Side-chain substitutions in a minibinder against a cyclophilin-like fold protein

The target was a cyclophilin-like fold protein from Lactobacillaceae, or possibly one domain of it. Its site spanned strand, loop and helix, mixing aromatic side chains with polar groups and accessible backbone.

Target sequence: MKLRYQEESFPLVVNPDFEKQVLLKLPLTLTFKLNGGHEYFGQLPTTIDYSADLTGKVAAGGIYFFQDWQAFSLNFGDQDISPYQVSRLGSFPTEFLPILQKKTDSLELTLIE

Starting binder, 79 residues: MTPADERARRRLAFFEYFGFKKGLSSYAGEDLAEQISWIEEIVLPELEEILGQASDEELKALIRDTQRRFRRLAAELRQ

Co-folded model of the target and the binder:
Amino acid sequence: MKLRYQEESFPLVVNPDFEKQVLLKLPLTLTFKLNGGHEYFGQLPTTIDYSADLTGKVAAGGIYFFQDWQAFSLNFGDQDISPYQVSRLGSFPTEFLPILQKKTDSLELTLIE
Amino acid sequence: MTPADERARRRLAFFEYFGFKKGLSSYAGEDLAEQISWIEEIVLPELEEILGQASDEELKALIRDTQRRFRRLAAELRQ
């Protein structure tokens, strides 16, 4: 799947078991909100059941899923959120990091096939 | 207890932990503007949402108390 920002698309590496649950809902335009100085998250409009690869430590460049919030997260900074845990889904391209690191309050991003 | 009340209790616990127990800098970083933004743009709106969904009266009282505490914290950070 890919992430579209304005006129550009960025290929994402996402775990296939998560990806297959969301593919039928694409395209999805979400408002991603700046959260905690280290991530942007968008809430999915439908329940996704995915809880593999749990971690309390998130890293810049990583894509994460917090099931309790149905939050699809793009991390641009490292953070230790223990004892809370999120599922690591994969990664986004390094060239997208500077866009996130501008720390604009929110971003309109579209998830596409 | 309803599934909505269970979610609300978990979200309250999350905000309580990072806001008051472990501390704001452990989640929102060291920058005061970012800490205030986290409270005002993430925490307070979410607390309002779960308040509107909650059915248990004791839980509603806890949510309202948490809202007051976070509003006070944001005001103190601005000084």

All structures and outcomes described here came from computation, and none from an assay.

Helix 1 of the binder lay along target D68, W69 and the loop from I81 to Y84. Helix 2 met the target around N35, H38 and Q79, and helix 3 reached target K33, N35, F41, W69 and K103. Each variant was made from the running best, initially the starting binder, and compared with it. Residues belong to the binder unless assigned to the target.

The first variant combined S26L and E34G. S26, in helix 2, grazed target Q79 and D80, while E34, in helix 3, formed a salt bridge with target K103. With both swapped in, the design ended up a far weaker predicted binder and was set aside. It could not be placed reliably on the target. Loss of the charge pair, or glycine's tendency to loosen a helix, may have contributed.

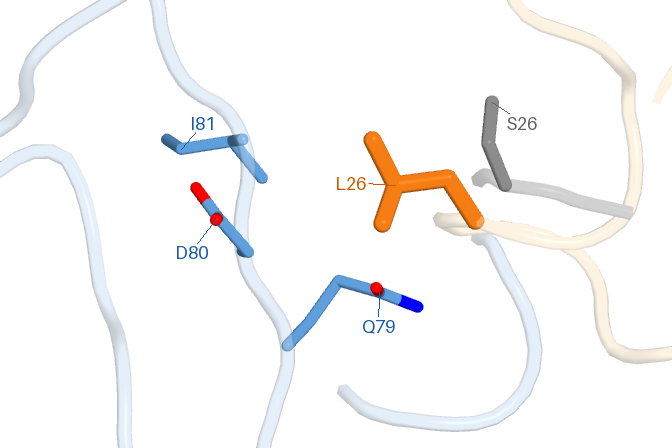
S26L overlaid on the earlier design's pose, with the old side chain gray, the new one orange, and target Q79, D80 and I81 blue. Throughout, dashed lines are the polar contacts of just the one model drawn; a bond that most other predictions lack is treated as absent in the text.

R10G and E46L came next. In helix 1, R10 made a salt bridge with target D68; in helix 3, E46 rested against target W69. Once the binder acquired both, the complex was predicted to be far less stable. No dependable binding geometry emerged. Again a salt-bridging residue had given way to glycine, although the leucine could also have been responsible.

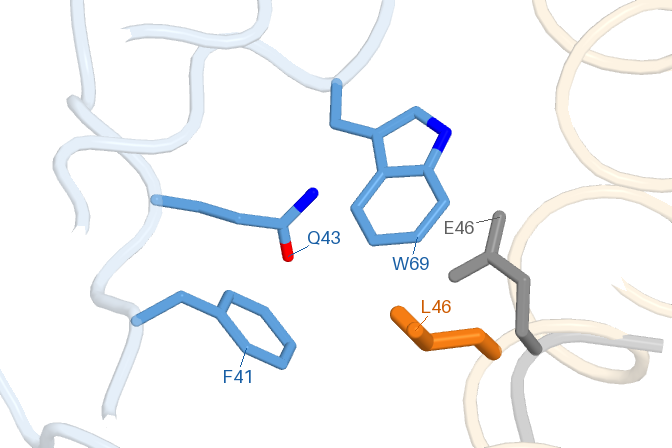
E46L beside target F41, Q43 and W69.

A28E replaced a helix 2 alanine that lightly touched target G36. This variant gave a large loss of predicted affinity, and its position on the target was uncertain. A long, charged side chain was probably hard to accommodate so close to the backbone of the target loop.

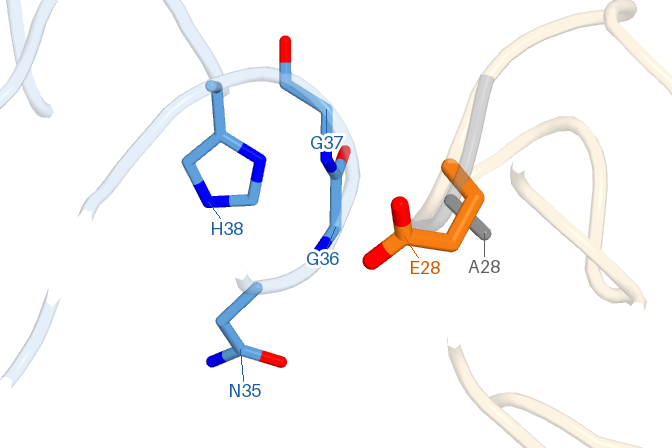
A28E overlaid on the earlier pose, near target N35, G36, G37 and H38.

L32P and E41N changed helix 3 residues that had no persistent contact with the target. When it came to this pair, predicted binding got better, and the variant became the running best. P32 still lacked a steady partner, and N41 just reached target D105. Elsewhere, R7 and R11 gained packing against target D68, while E34 lost its packing against target K103. Removing a negative charge near target D105 may have eased repulsion, but an effect of proline on the binder's shape could not be excluded.

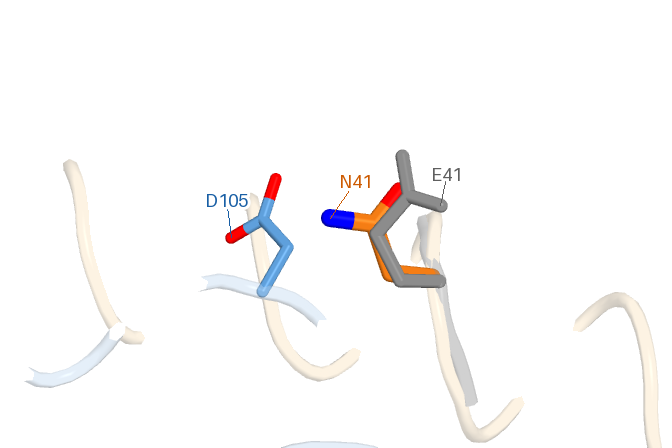
E41N near target D105.

A13M lengthened a helix 1 residue whose backbone hydrogen-bonded to target Y84. It seemed to leave predicted affinity intact and was not carried forward. Methionine kept the same bond, presumably because a backbone interaction asks little of the side chain.

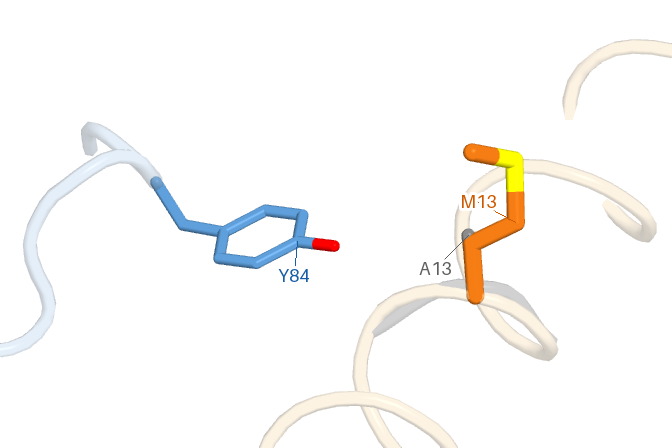
A13M beside target Y84.

N41D and I42V altered neighbours in helix 3. N41 lay at the edge of target D105, and I42 packed against target K33, N35 and F41. Together the substitutions greatly weakened predicted binding, leaving no trustworthy model of the contacts. Aspartate may have been repelled by target D105, and the smaller valine may have covered the strand surface less fully.

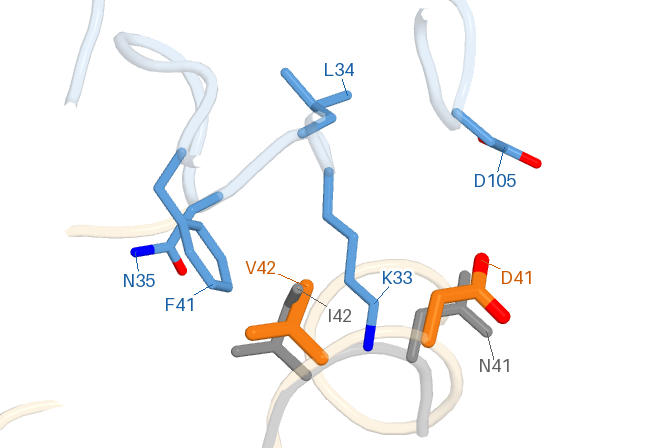
I42V and N41D with target K33, L34, N35, F41 and D105.

F14W was paired with Y27S. F14, in helix 1, sat among target F66, W69 and Y84. Y27, in helix 2, hydrogen-bonded to target N35, packed against target G36, H38 and I81, and bonded through its backbone to target Q79. Swapping in both produced a much weaker predicted binder with no well-defined placement. Serine could hardly have filled the space of the tyrosine ring, though this variant did not separate the two substitutions.

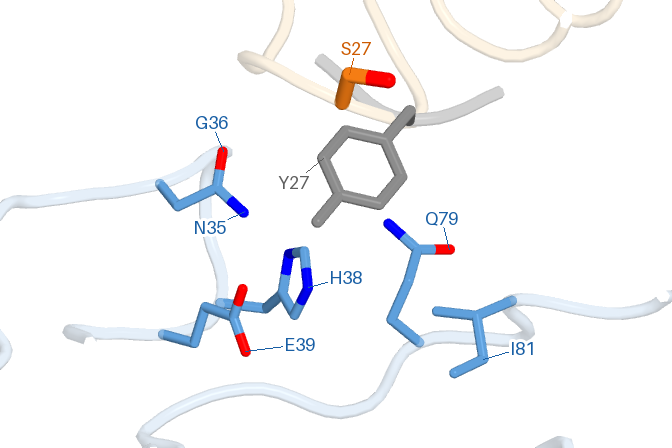
Y27S among target N35, G36, H38, Q79 and I81.

E6A removed a helix 1 charge that had no regular partner on the target. With this substitution, the modelled complex was about as stable as before, and the running best stood. Alanine made no lasting contact either, suggesting that the position lay outside the interface.

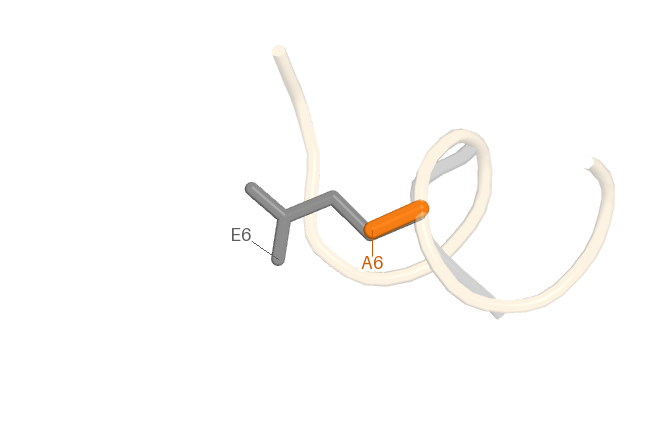
E6A, with no target residue close enough to be drawn.

E46D shortened an acidic helix 3 side chain that by then only brushed target F41, Q43 and W69. The variant gave a large gain in predicted affinity and became the running best. D46 packed against target W69 and hydrogen-bonded to it. R11 gained a bond to the backbone of target D68, and Y27 gained packing against target Q79, while F14 lost its packing against target F66. The shorter, less flexible aspartate probably held its carboxylate where the indole NH could donate a hydrogen bond.

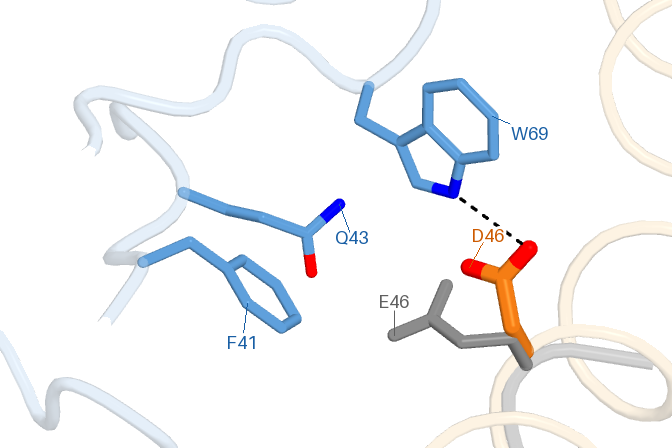
E46D beside target F41, Q43 and W69.

F18L exchanged a helix 1 ring that lay against target I81 and Y84 for a branched side chain. In this case, predicted binding got far worse. Leucine found no stable contact, and target Y84 also lost its bond with A13 and its packing with Y17. New hydrogen bonds from K22 to the backbone of target D80 and from Y27 to target E39 did not compensate. The ring's reach and flat face apparently helped seat this whole stretch of helix.

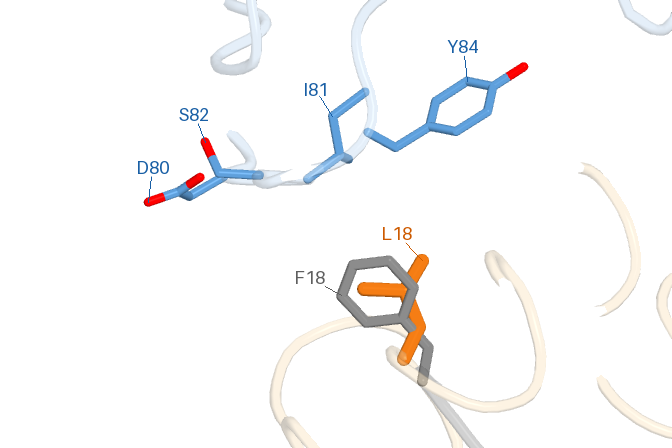
F18L near target D80, I81, S82 and Y84.

Y27F and W38L changed residues in helices 2 and 3 that both hydrogen-bonded to target N35, against which W38 also packed. The pair seemed to diminish predicted affinity sharply, and the binding arrangement was unresolved. Neither new side chain could form a hydrogen bond, so the target's amide had plausibly lost its partners.

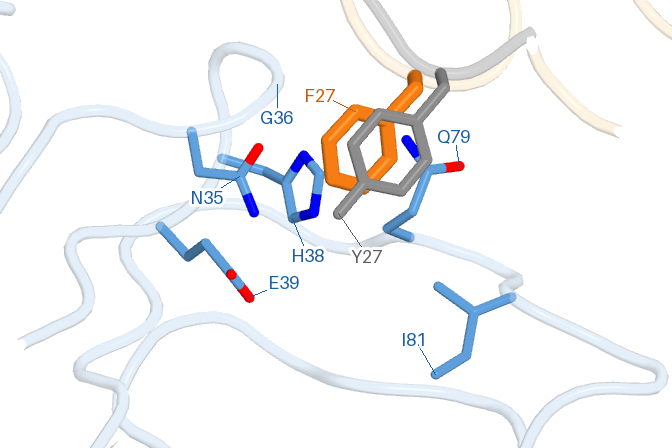
Y27F overlaid on the earlier pose, among target N35, G36, H38, Q79 and I81.

F14Y and A28V followed. F14 packed against target W69 and Y84, and A28 skimmed target G36. The substitutions improved predicted binding, and both entered the running best. Y14 kept the same aromatic partners, while V28 lightly met target G36 and G37. The backbone of Y27 now bonded to that of target G37, and K22 bonded to the backbone of target D80, although packing was lost between R7 and target D68 and between Y27 and target Q79. A better fit against the loops may explain the gain, but neither substitution could be credited alone.

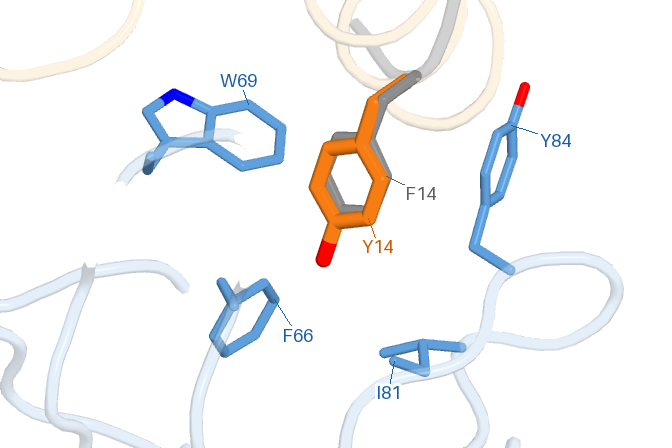
F14Y among target F66, W69, I81 and Y84.

Y27H and W38T again replaced the aromatic residues bonded to target N35. With these swapped in, the binder ended up far weaker in the prediction, and its contacts could not be assigned. Both new side chains were polar but smaller, suggesting that hydrogen-bonding groups were of little use without sufficient reach and packing surface.

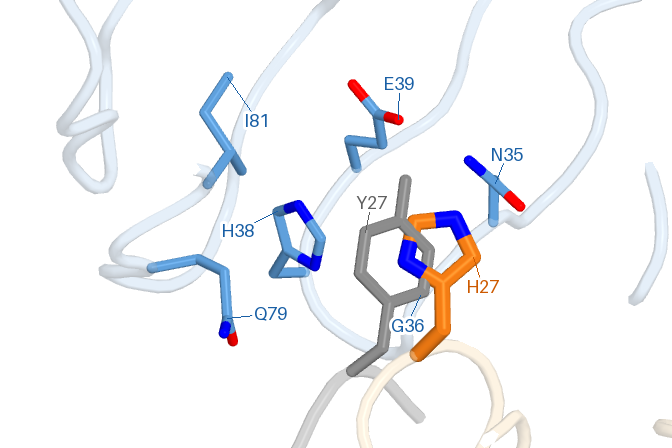
Y27H among target N35, G36, H38, Q79 and I81.

Y14W and S26Y enlarged two side chains. Y14 lay against target W69 and Y84, and the S26 backbone bonded to target Q79. Given both, the complex was expected to be about as stable as before, so neither was kept. W14 added packing against target F66. Y26 packed against target Q79 and added hydrogen bonds to it and to the backbone of target D80, while the N41 backbone bonded to target K33. However, K22 lost its bond to target D80 and Y27 its bond to target Q79, so gains and losses may have cancelled.

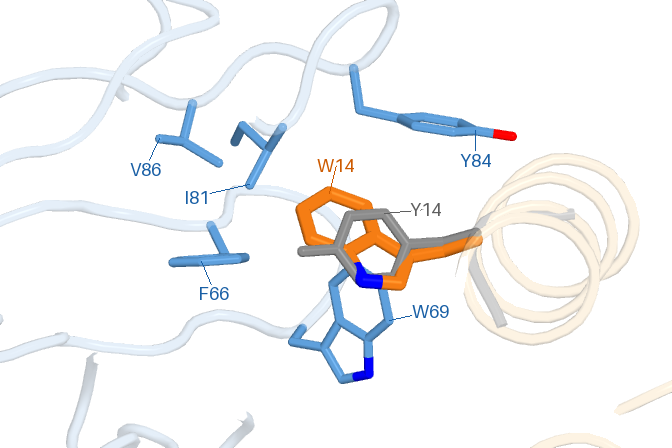
Y14W among target F66, W69, I81, Y84 and V86.

Y14L and Y27H replaced one tyrosine that faced target W69 and Y84 and another that faced target N35, G36 and H38. The variant showed a steep loss of predicted affinity and no reliable orientation. Leucine may have matched the aromatic patch poorly, and histidine may have fallen short of target N35; their separate effects remained unknown.

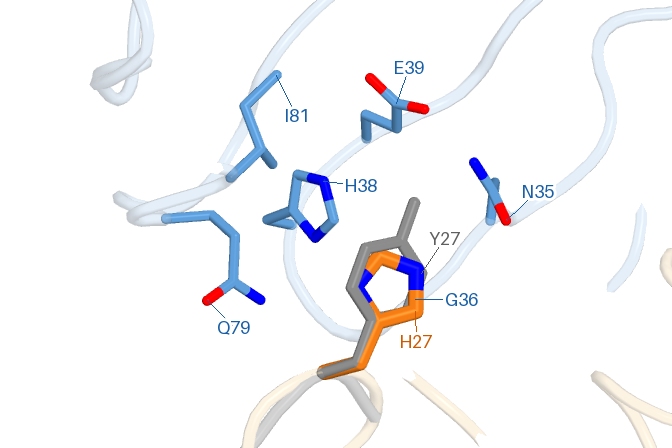
Y27H overlaid on the earlier pose, near target N35, G36, H38, Q79 and I81.

K22Q was combined with W38Y. K22, in helix 1, bonded to the backbone of target D80, and W38 both covered and bonded to target N35. For this pair, computed binding got much worse, with the interface too uncertain to describe. Tyrosine may have been unable to place a donor where tryptophan did, and neutral glutamine may have held the target backbone less well than lysine.

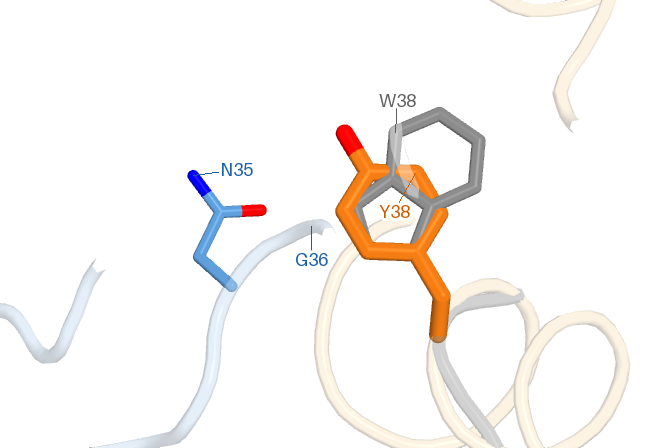
W38Y overlaid on the earlier pose, beside target N35 and G36.

Y17T and Y27Q each removed a ring. Y17, in helix 1, packed against target P83 and Y84, while Y27 engaged the target from N35 to H38 and at Q79. The substitutions appeared to diminish predicted affinity. T17 only grazed target P83. Q27 retained the backbone bond to target G37 and packing against target H38, but lost the other contacts. Target Y84 also lost its bond with A13 and its packing with F18, and K22 shifted from the backbone of target D80 to that of S82. Thinner packing on both loops was a likely cause.

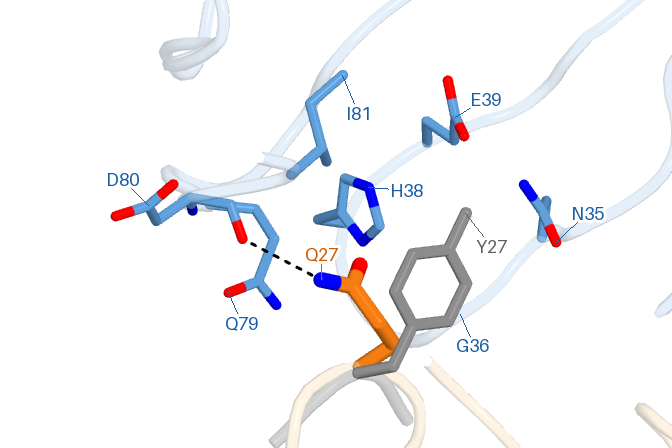
Y27Q among target N35, G36, H38, Q79 and I81.

I42Y placed a ring where the helix 3 isoleucine lay across target K33, L34, N35 and F41. It weakened predicted binding. Tyrosine kept these contacts except for target L34, and R7 regained packing against target D68. The compact isoleucine perhaps fitted the strand better, though so small a change in contacts did not fully explain the result.

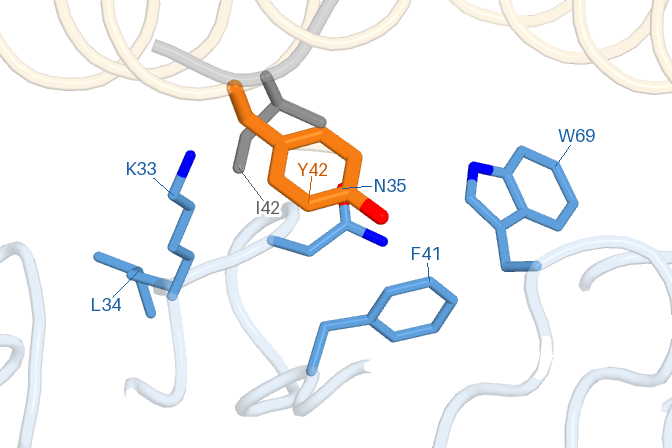
I42Y with target K33, L34, N35, F41 and W69.

A13G removed the methyl group from the helix 1 residue whose backbone bonded to target Y84. With glycine swapped in, the design was predicted to bind much like the running best, and alanine was retained. The bond persisted, and R7 gained packing against target D68. As with methionine, the side chain appeared to matter little.

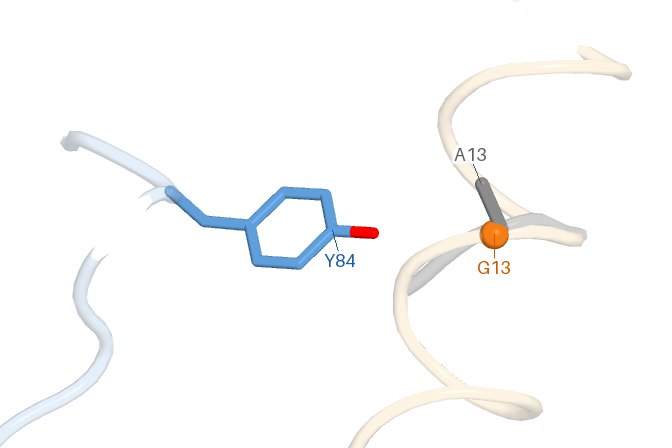
A13G beside target Y84.

The best design overall carried F14Y, A28V, L32P, E41N and E46D. It was predicted to bind far better than the starting binder, and its interface was modelled with confidence.

Final sequence: MTPADERARRRLAYFEYFGFKKGLSSYVGEDPAEQISWIENIVLPDLEEILGQASDEELKALIRDTQRRFRRLAAELRQ

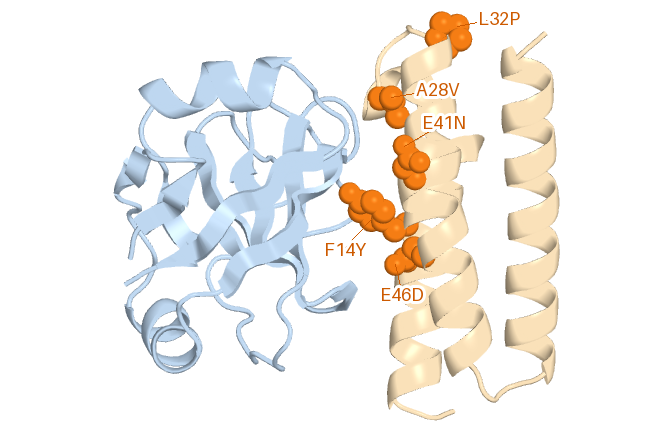
The final complex, with the target pale blue, the binder pale orange, and side chains that differ from the start as orange spheres.

Taken together, the predictions favored an aromatic face on helix 1, with Y14, F15, Y17 and F18 covering target W69, I81, P83 and Y84. The evidence was clearest at position 18, where leucine could not replace phenylalanine. Position 14 accommodated phenylalanine, tyrosine or tryptophan, and position 13, acting through its backbone, accepted glycine or methionine. At position 46 the predictions strongly preferred aspartate to glutamate as a partner for target W69.

Around target N35, they favored Y27 and W38, large rings able both to pack and to hydrogen-bond, although these were only ever replaced in double substitutions. Nearby, they favored isoleucine at 42, a small uncharged residue at 28 and, less certainly, a neutral residue at 41. Polar contacts completed the modelled interface: R10 and R11 with target D68, K22 with target D80, E34 with target K103, and S37 with target D105. The predictions argued against glutamate at 28, tyrosine at 42 and shrinking the interface aromatics, and, on the evidence of paired substitutions, against trading a helical salt-bridging residue for glycine.